The target was a hypothetical protein from Eracentumvirus.

Target sequence: MKHIATQHIINQYPVSLYLCEPIATCHDEEVYEHGKYYVTCGGEGHYFMKEFEALDAFSTLVNHQQSQVYDMYQIYKLRHSDTLYAIKERKIYKWDVIARQWQRCKGKVRDIKKHCDLIN

Starting binder sequence: MSLLDLGKGNVSKVVKKWLEEMEDVEDEKVEKVKKVLEKVKDMSDEEIIEKAKEILEKIKKLRKEKGLFPINVSENGQVLLDVFLDLLSN

Co-folded model of the target and the binder:
Amino acid sequence: MKHIATQHIINQYPVSLYLCEPIATCHDEEVYEHGKYYVTCGGEGHYFMKEFEALDAFSTLVNHQQSQVYDMYQIYKLRHSDTLYAIKERKIYKWDVIARQWQRCKGKVRDIKKHCDLIN
Amino acid sequence: MSLLDLGKGNVSKVVKKWLEEMEDVEDEKVEKVKKVLEKVKDMSDEEIIEKAKEILEKIKKLRKEKGLFPINVSENGQVLLDVFLDLLSN
């Protein structure tokens, strides 16, 4: 399998998308054992032959996990910026736009609350 | 043509591939995506990327107005993928 993408949301199993290798070629068409694309999360997975189906499954799982973060964490937005923080108890996470995931960051909750607005 | 080829000037071919895969799929979410892809299918790669950037800016504004997570703006073929995934999710 060739790895295409992984999205890892706070305290969730990573969601991964793979391109499978064909088992044969018949009349210039690739043959797959289960499917061309594989989407997996938490040891469970599904195969798809169509790219858009695999992308839909991947995006649905990721969006579900993001919704759970929005429900379970306090989300703060830095004023005059698109910077986001997710806070639960004393743990602070910053949204990494490039990596597309929440990263644990150092800081004081007091400073976040002083400079950011709660948005959930 | 695969998702891995989007960043190297194959955007119009990817759009046509997705439309072909969706041809006989009857689903409201898929129909919404088809309409967007149909509007851009005959554009050049550069025109499609520009259109995708316009759509992302609209999506970014709507999400900000609703208090949802901001969406990042991607470059080139990744921009088209981000639009596609957002449409499939909504």
């Amino acid at each position: 399998m060739k790895h295409i993408a992984t999205q890892h949301i706070i305290n969730q199993y990573p969601v991964s998308l793979y391109l499978c290798e064909p088992i044969a070629t018949c009349h210039d068409e690739e043959v797959y054992e289960h499917g061309k694309y594989y989407v997996t999360c938490g040891g469970e997975g599904h195969y798809f032959m169509k790219e858009f189906e695999a992308l839909d499954a991947f995006s649905t799982l990721v969006n579900h996990q993001q919704s759970q973060v929005y429900d379970m964490y306090q989300i703060y937005k830095l004023r005059h910026s698109d910077t986001l923080y997710a806070i639960k108890e004393r743990k602070i996470y910053k949204w990494d736009v490039i990596a597309r995931q929440w990263q644990r960051c150092k800081g004081k909750v007091r400073d976040i609350k002083k400079h950011c607005d709660l948005i959930n | 043509m695969s998702l891995l080829d989007l960043g190297k000037g194959n955007v119009s071919k990817v759009v046509k591939k997705w439309l072909e895969e969706m041809e006989d799929v009857e689903d409201e979410k898929v129909e919404k995506v088809k309409k967007v892809l149909e509007k851009v299918k005959d554009m050049s790669d550069e025109e499609i990327i520009e259109k995708a950037k316009e759509i992302l800016e609209k999506i970014k504004k709507l999400r900000k107005e609703k208090g949802l997570f901001p969406i990042n703006v991607s470059e080139n073929g990744q921009v088209l993928l981000d639009v596609f995934l957002d449409l499939l999710s909504n």

All structures and binding outcomes reported here were computed, and none was measured.

The S2H/M22L/L85N mutations were predicted to compromise affinity for the target. In the starting design, binder M22 lay against target F52 and binder L85 against target S59, while binder S2 only grazed target E51. The variant could not be placed reliably, so no single mutation could be blamed.

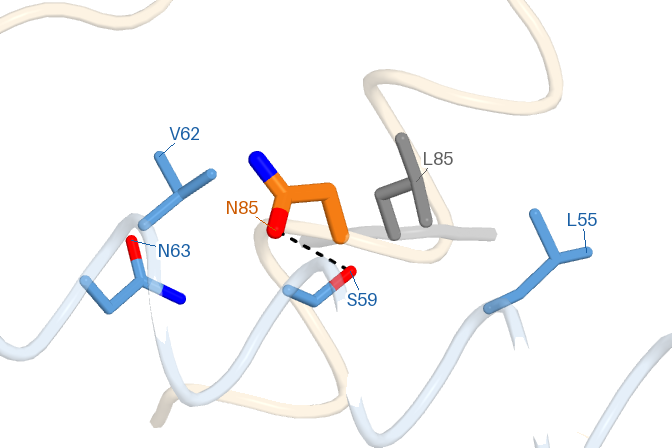
L85N near target L55, S59, V62 and N63, with the old side chain gray, the new one orange and target residues blue. Dashes in these pictures mark polar contacts in a single prediction; the text counts only contacts that most of the models share.

The K29Q/F69L/S89L change hurt predicted binding. Binder K29 had formed a salt bridge with target D56, and binder F69 had rested against target Q66, Y70, L84 and W102. The new pose was uncertain, but losing the charge or the aromatic ring may have contributed.

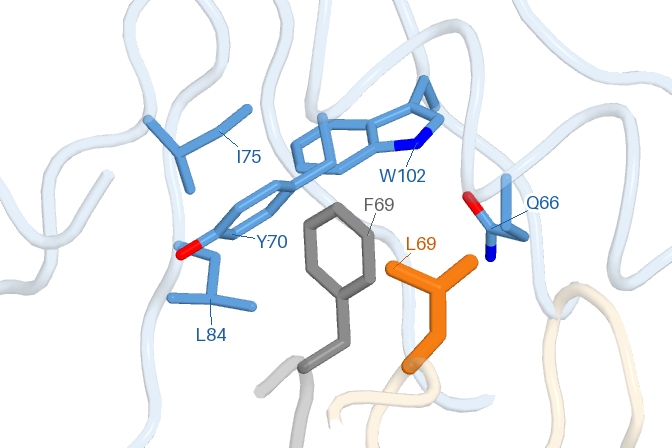
F69L overlaid on the earlier pose, near target Q66, Y70, L84 and W102.

With I71V/L81W, the binder was predicted to bind more tightly, and this variant became the incumbent. Binder L81 had scarcely reached target L55, whereas tryptophan lay against target L55 and D56 and hydrogen-bonded to S59. The pose shifted, bringing binder W18 against target F52. Position 71 made no stable contact in either form, suggesting that the larger side chain at 81 mattered more.

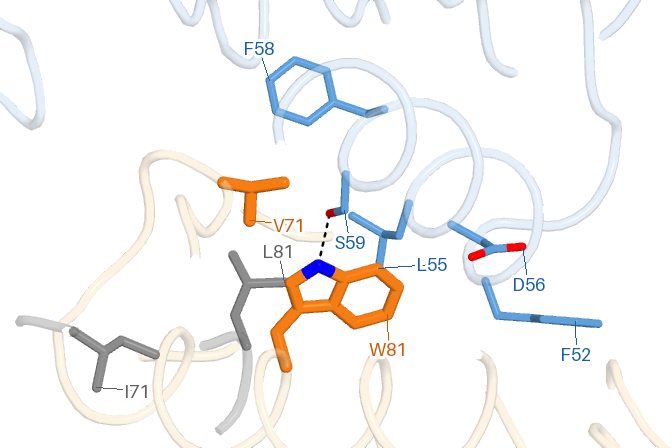
L81W and I71V, with target F52, L55, D56, F58 and S59.

For K66H/F69H/E75W, modelled binding was essentially unchanged, and the incumbent was retained. In a shifted pose, histidine at binder loop position 69 met target Y70 in place of Q66, W95 and W102. Binder W75 only brushed target R100, and position 66 stayed out of contact.

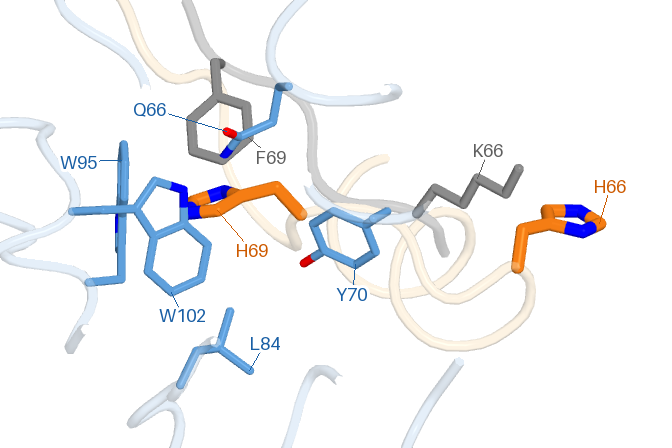
F69H and K66H, with the old binder overlaid on the new pose, near target Q66, Y70, W95 and W102.

With K17I/F84V, the complex was expected to be much less stable. Binder K17, in the first helix, had formed a salt bridge with target E51 and a hydrogen bond with Y37, neither of which an isoleucine side chain can supply. Binder F84 had made no lasting contact. No reliable pose emerged, leaving the loss of lysine a plausible but unisolated cause.

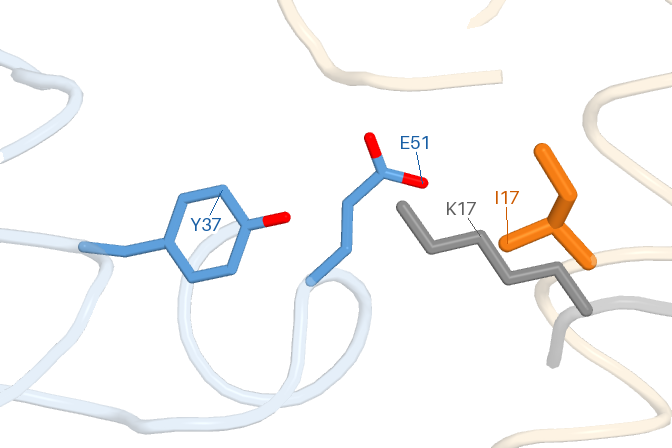
K17I beside target Y37 and E51.

The E26K/S89A mutations left predicted affinity about the same and were not kept. Binder position 26 remained out of contact with either charge, and alanine at 89 only grazed target N63.

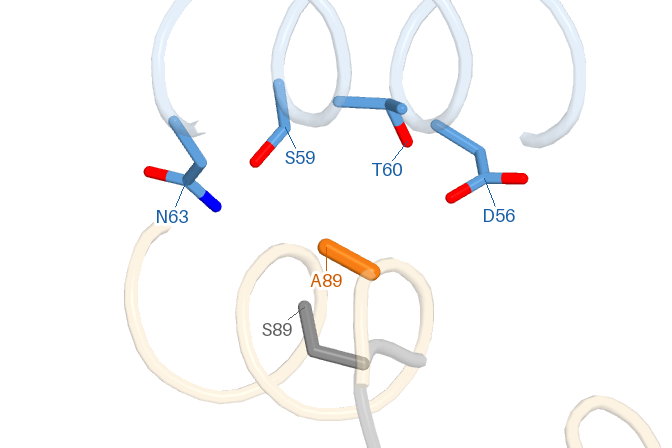
S89A, with the old binder overlaid on the new pose, near target S59, T60 and N63.

The F69W/L88R change was neutral for predicted binding and was also set aside. Binder R88 formed a salt bridge with target D56, which leucine had hardly reached. Binder W69 met target Y70 but lacked the phenylalanine's contacts with target Q66, W95 and W102. The two effects may have cancelled, or both may have been small.

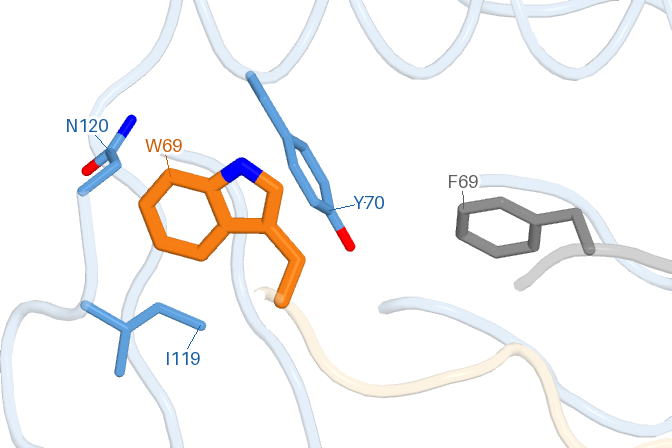
F69W, with the old binder overlaid on the new pose, near target Y70, I119 and N120.

Carrying L68I/F69G/W81L/L88K, the binder was predicted to bind more loosely. Its pose was unresolved, but glycine removed the ring at binder position 69, and leucine reversed the mutation that had reached target D56 and S59. Reduced side-chain burial at both sites was a likely explanation.

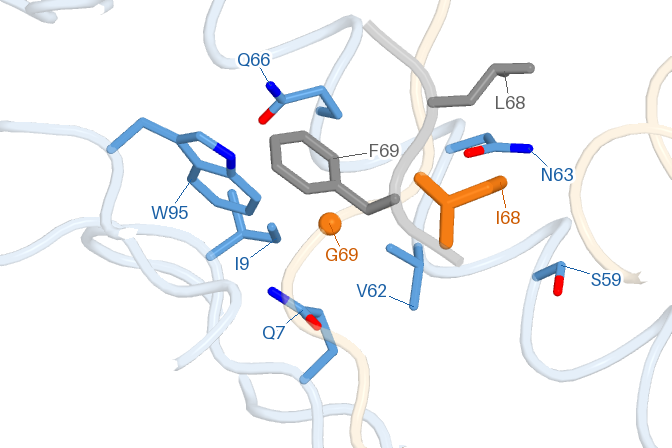
F69G and L68I overlaid on the earlier pose, with target Q7, N63, Q66 and W95.

For F69P/P70V, modelled binding improved, and the variant became the incumbent. Moving the proline one place earlier in the binder loop set it against target Y70, L84 and W95. Binder V70 formed a backbone hydrogen bond with target W95, where P70 had made no lasting contact. As the pose shifted, binder V71 reached target R100 and binder W18 left target F52. Loop geometry thus appeared to matter more than an aromatic ring at 69.

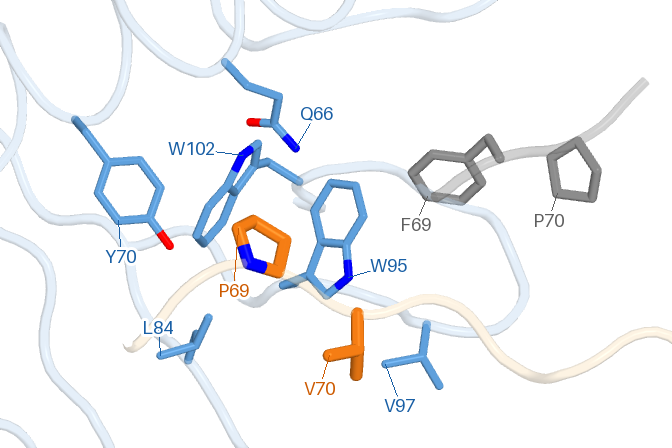
F69P and P70V, with the old binder overlaid on the new pose, near target Y70, L84, W95 and V97.

With E21Q/N72E/D82N/S89A, the complex was expected to be more stable, and these mutations were carried forward. Binder Q21 stayed against target K50 and F52, and its neutral amide may have eased repulsion from target E51. Binder E72 preserved the backbone pairing with target V97. Other polar contacts were given up: binder N82 held target R100 by a hydrogen bond instead of a salt bridge, binder A89 lost the serine's hydrogen bonds to target S59 and N63, and binder K17 left target Y37. The contacts did not clearly explain the gain.

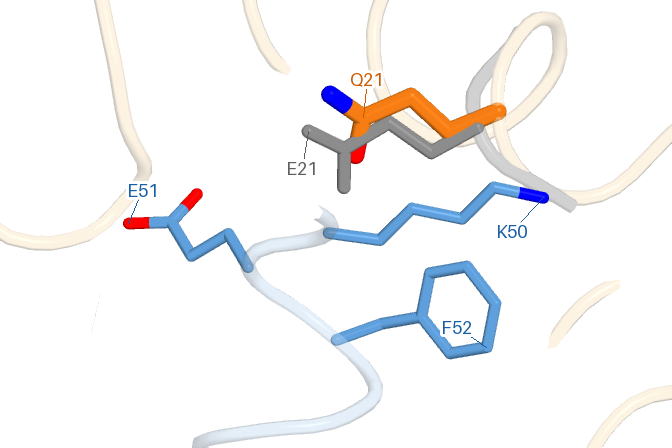
E21Q beside target K50, E51 and F52.

The N10K/K64I/V70P/W81I mutations severely compromised predicted affinity. Binder I64 still touched target D82 but could not keep the lysine's salt bridge. Proline, which has no backbone NH, lay against target L84 and W95 at binder position 70 but lost the hydrogen bond to W95. Binder I81 made none of the tryptophan's contacts with target L17, L55 and F58. Any of these losses could have contributed, while position 10 remained out of contact.

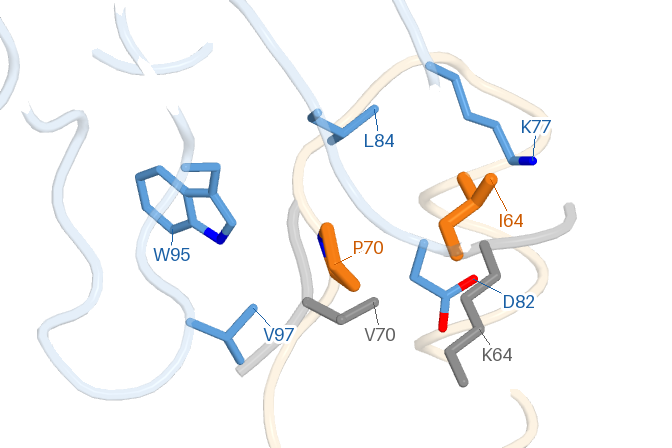
V70P and K64I, with target K77, D82, L84 and W95.

The K39E/N76D/F84L change helped predicted binding and gave a new incumbent. None of these binder positions contacted the target stably before or afterwards, so the effect was presumably indirect. Elsewhere, binder K17 regained its salt bridge with target E51 and moved away from the like-charged target K36. Binder P69 gained contact with target L84, and binder W81 exchanged target L17 for E51, although binder V25 left target F52.

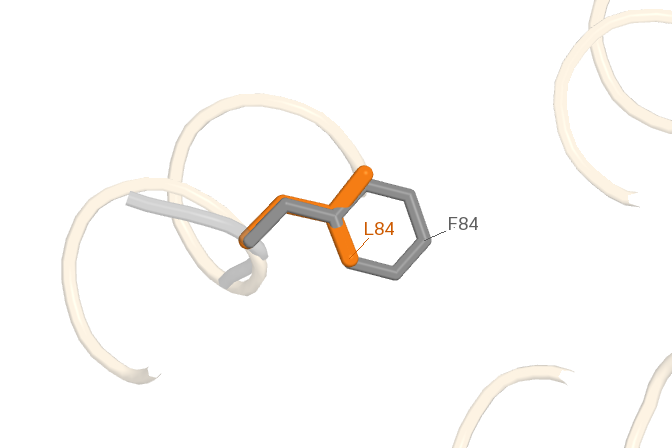
F84L, with no target residue close enough to be drawn.

With Q21E/E72L, the binder was predicted to bind far more loosely. Binder E21 lost the glutamine's hydrogen bond to the backbone of target E51 and restored a negative charge near that residue. Binder L72 met target W95 instead of pairing with the backbone of V97, and binder P69 left target L84 as the pose shifted. Since leucine can also make backbone hydrogen bonds, the lost pairing probably reflected a displaced loop.

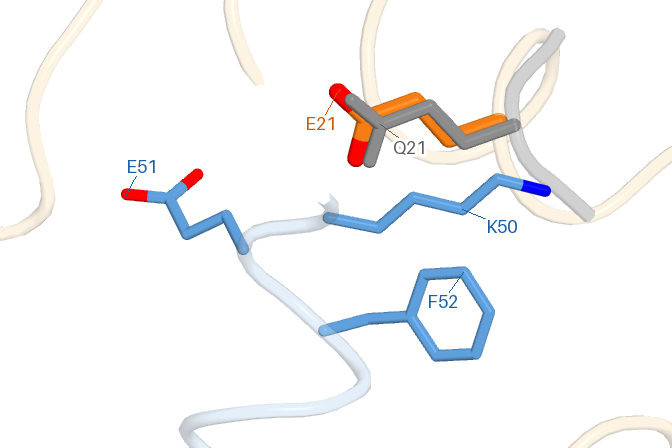
Q21E beside target K50, E51 and F52.

For W18L/M22F/N82D, modelled binding deteriorated sharply, and no dependable pose was obtained. Binder W18 had hydrogen-bonded to target E51 and lain against F52 and L55, with binder M22 also on target F52. Leucine lacked both the indole's breadth and its hydrogen-bond donor. Aspartate at binder position 82 seemed a less likely cause, as earlier incumbents had accommodated it.

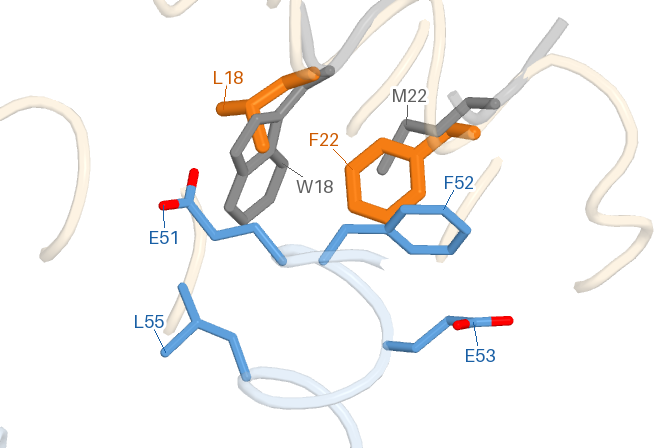
W18L and M22F overlaid on the earlier pose, near target E51, F52 and L55.

With Q21E/P69F/A89S, the complex was expected to be much less stable. Binder F69 only skimmed target N63, whereas proline had sat against target Y70, L84 and W95. In the shifted pose, binder L68 left target Y70 and binder W18 left target F52 and L55. Binder E21 kept its hydrogen bonds, and binder S89 hydrogen-bonded to target N63. All three residues had been present at the start, so their suitability probably depended on context, such as valine at binder position 70.

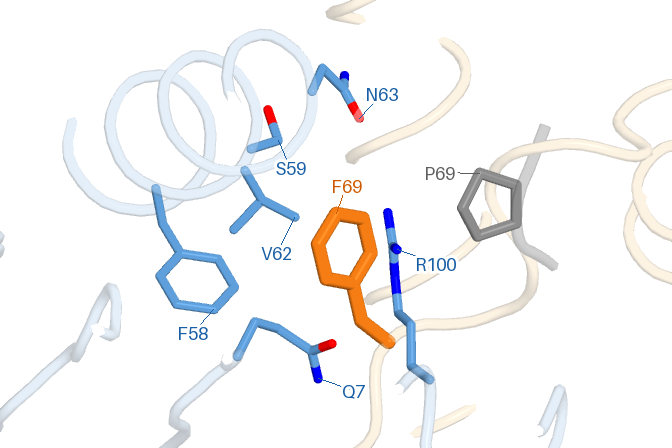
P69F, with the old binder overlaid on the new pose, near target F58, S59, V62 and N63.

The K17M/Q21K/N82D mutations greatly compromised predicted affinity. Methionine could not reproduce the salt bridge from binder K17 to target E51, and lysine at binder position 21 may have been repelled by target K50. Without a trustworthy pose, these effects could not be separated from that of N82D.

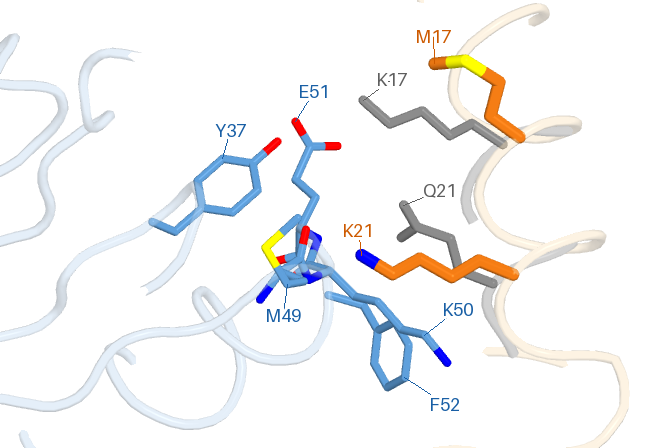
Q21K and K17M overlaid on the earlier pose, near target K50, E51 and F52.

The G67L/L68G change hurt predicted binding substantially, and the pose was again uncertain. Binder G67 had made a backbone hydrogen bond to target Y70, and binder L68 had rested against the same residue. The swap may have removed both a backbone conformation accessible to glycine and a useful hydrophobic contact.

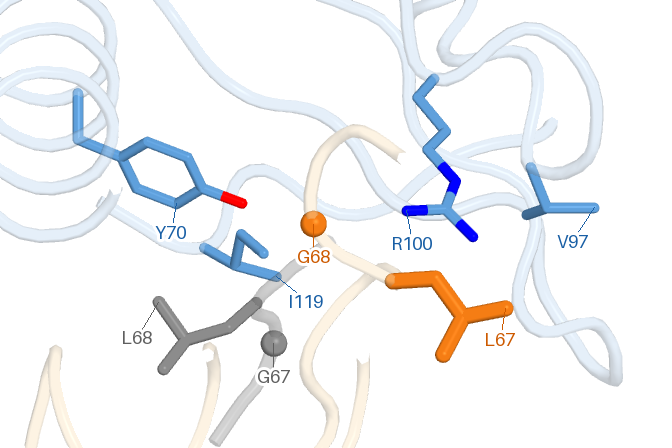
G67L and L68G overlaid on the earlier pose, with target Y70, V97, R100 and I119.

Carrying E72D/V73L, the binder was predicted to bind far more loosely. Binder D72 retained the contact and backbone pairing with target V97, and position 73 lost only a marginal contact with target R100. These small differences did not account for the result.

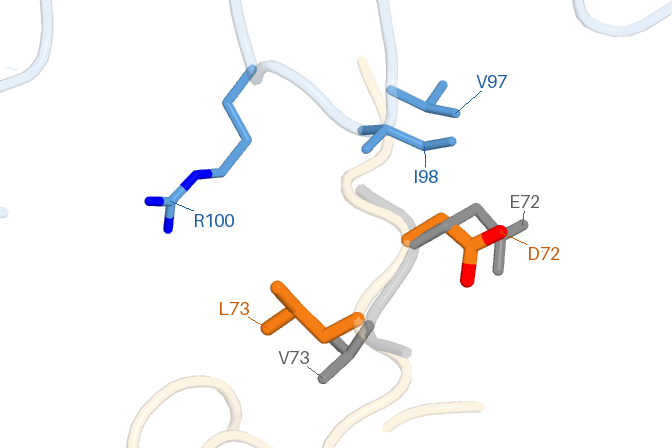
E72D and V73L beside target V97, I98 and R100.

The best design was the K39E/N76D/F84L variant, which also inherited I71V/L81W, F69P/P70V and E21Q/N72E/D82N/S89A. It was predicted to bind far better than the starting design, with a confidently modelled interface.

Final binder sequence: MSLLDLGKGNVSKVVKKWLEQMEDVEDEKVEKVKKVLEEVKDMSDEEIIEKAKEILEKIKKLRKEKGLPVVEVSEDGQVLWNVLLDLLAN

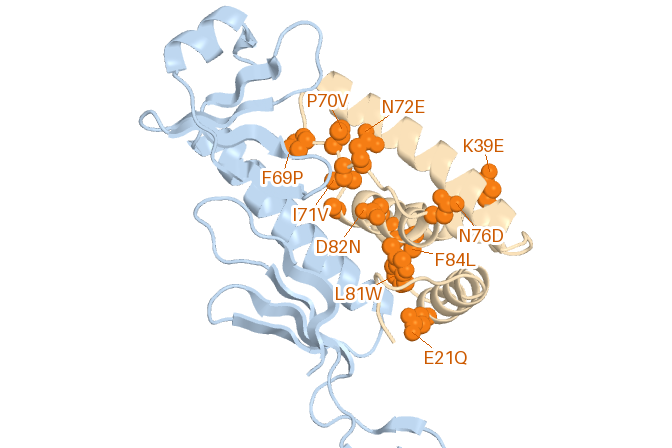
The final complex, with the target pale blue, the binder pale orange and side chains that differ from the start as orange spheres.

The predictions favored a binder that engaged two regions of the target, although every variant combined mutations and individual preferences remained inferences. Around target K50 to D56, they favored a positive charge at binder position 17 for target E51, a neutral amide at 21, and large side chains at 18, 22 and 81, where tryptophan, methionine and tryptophan covered target F52 and L55. Binder L85 and L88 added hydrophobic contact with target L55, and binder K29 paired with target D56.

In the second region, the predictions favored a precisely shaped binder loop: glycine at 67, leucine at 68 and proline at 69 against target Y70, with the proline also reaching target L84 and W95. Binder V70 and E72 supplied backbone hydrogen bonds to target W95 and V97. Binder K64 paired with target D82, and binder V71 and N82 met target R100.

The predictions disfavored variants that removed the lysine at binder position 17, 29 or 64, shrank either tryptophan, or placed a charge at 21 once glutamine was present. They also disfavored disturbing the rearranged loop from 67 to 73, even with conservative mutations.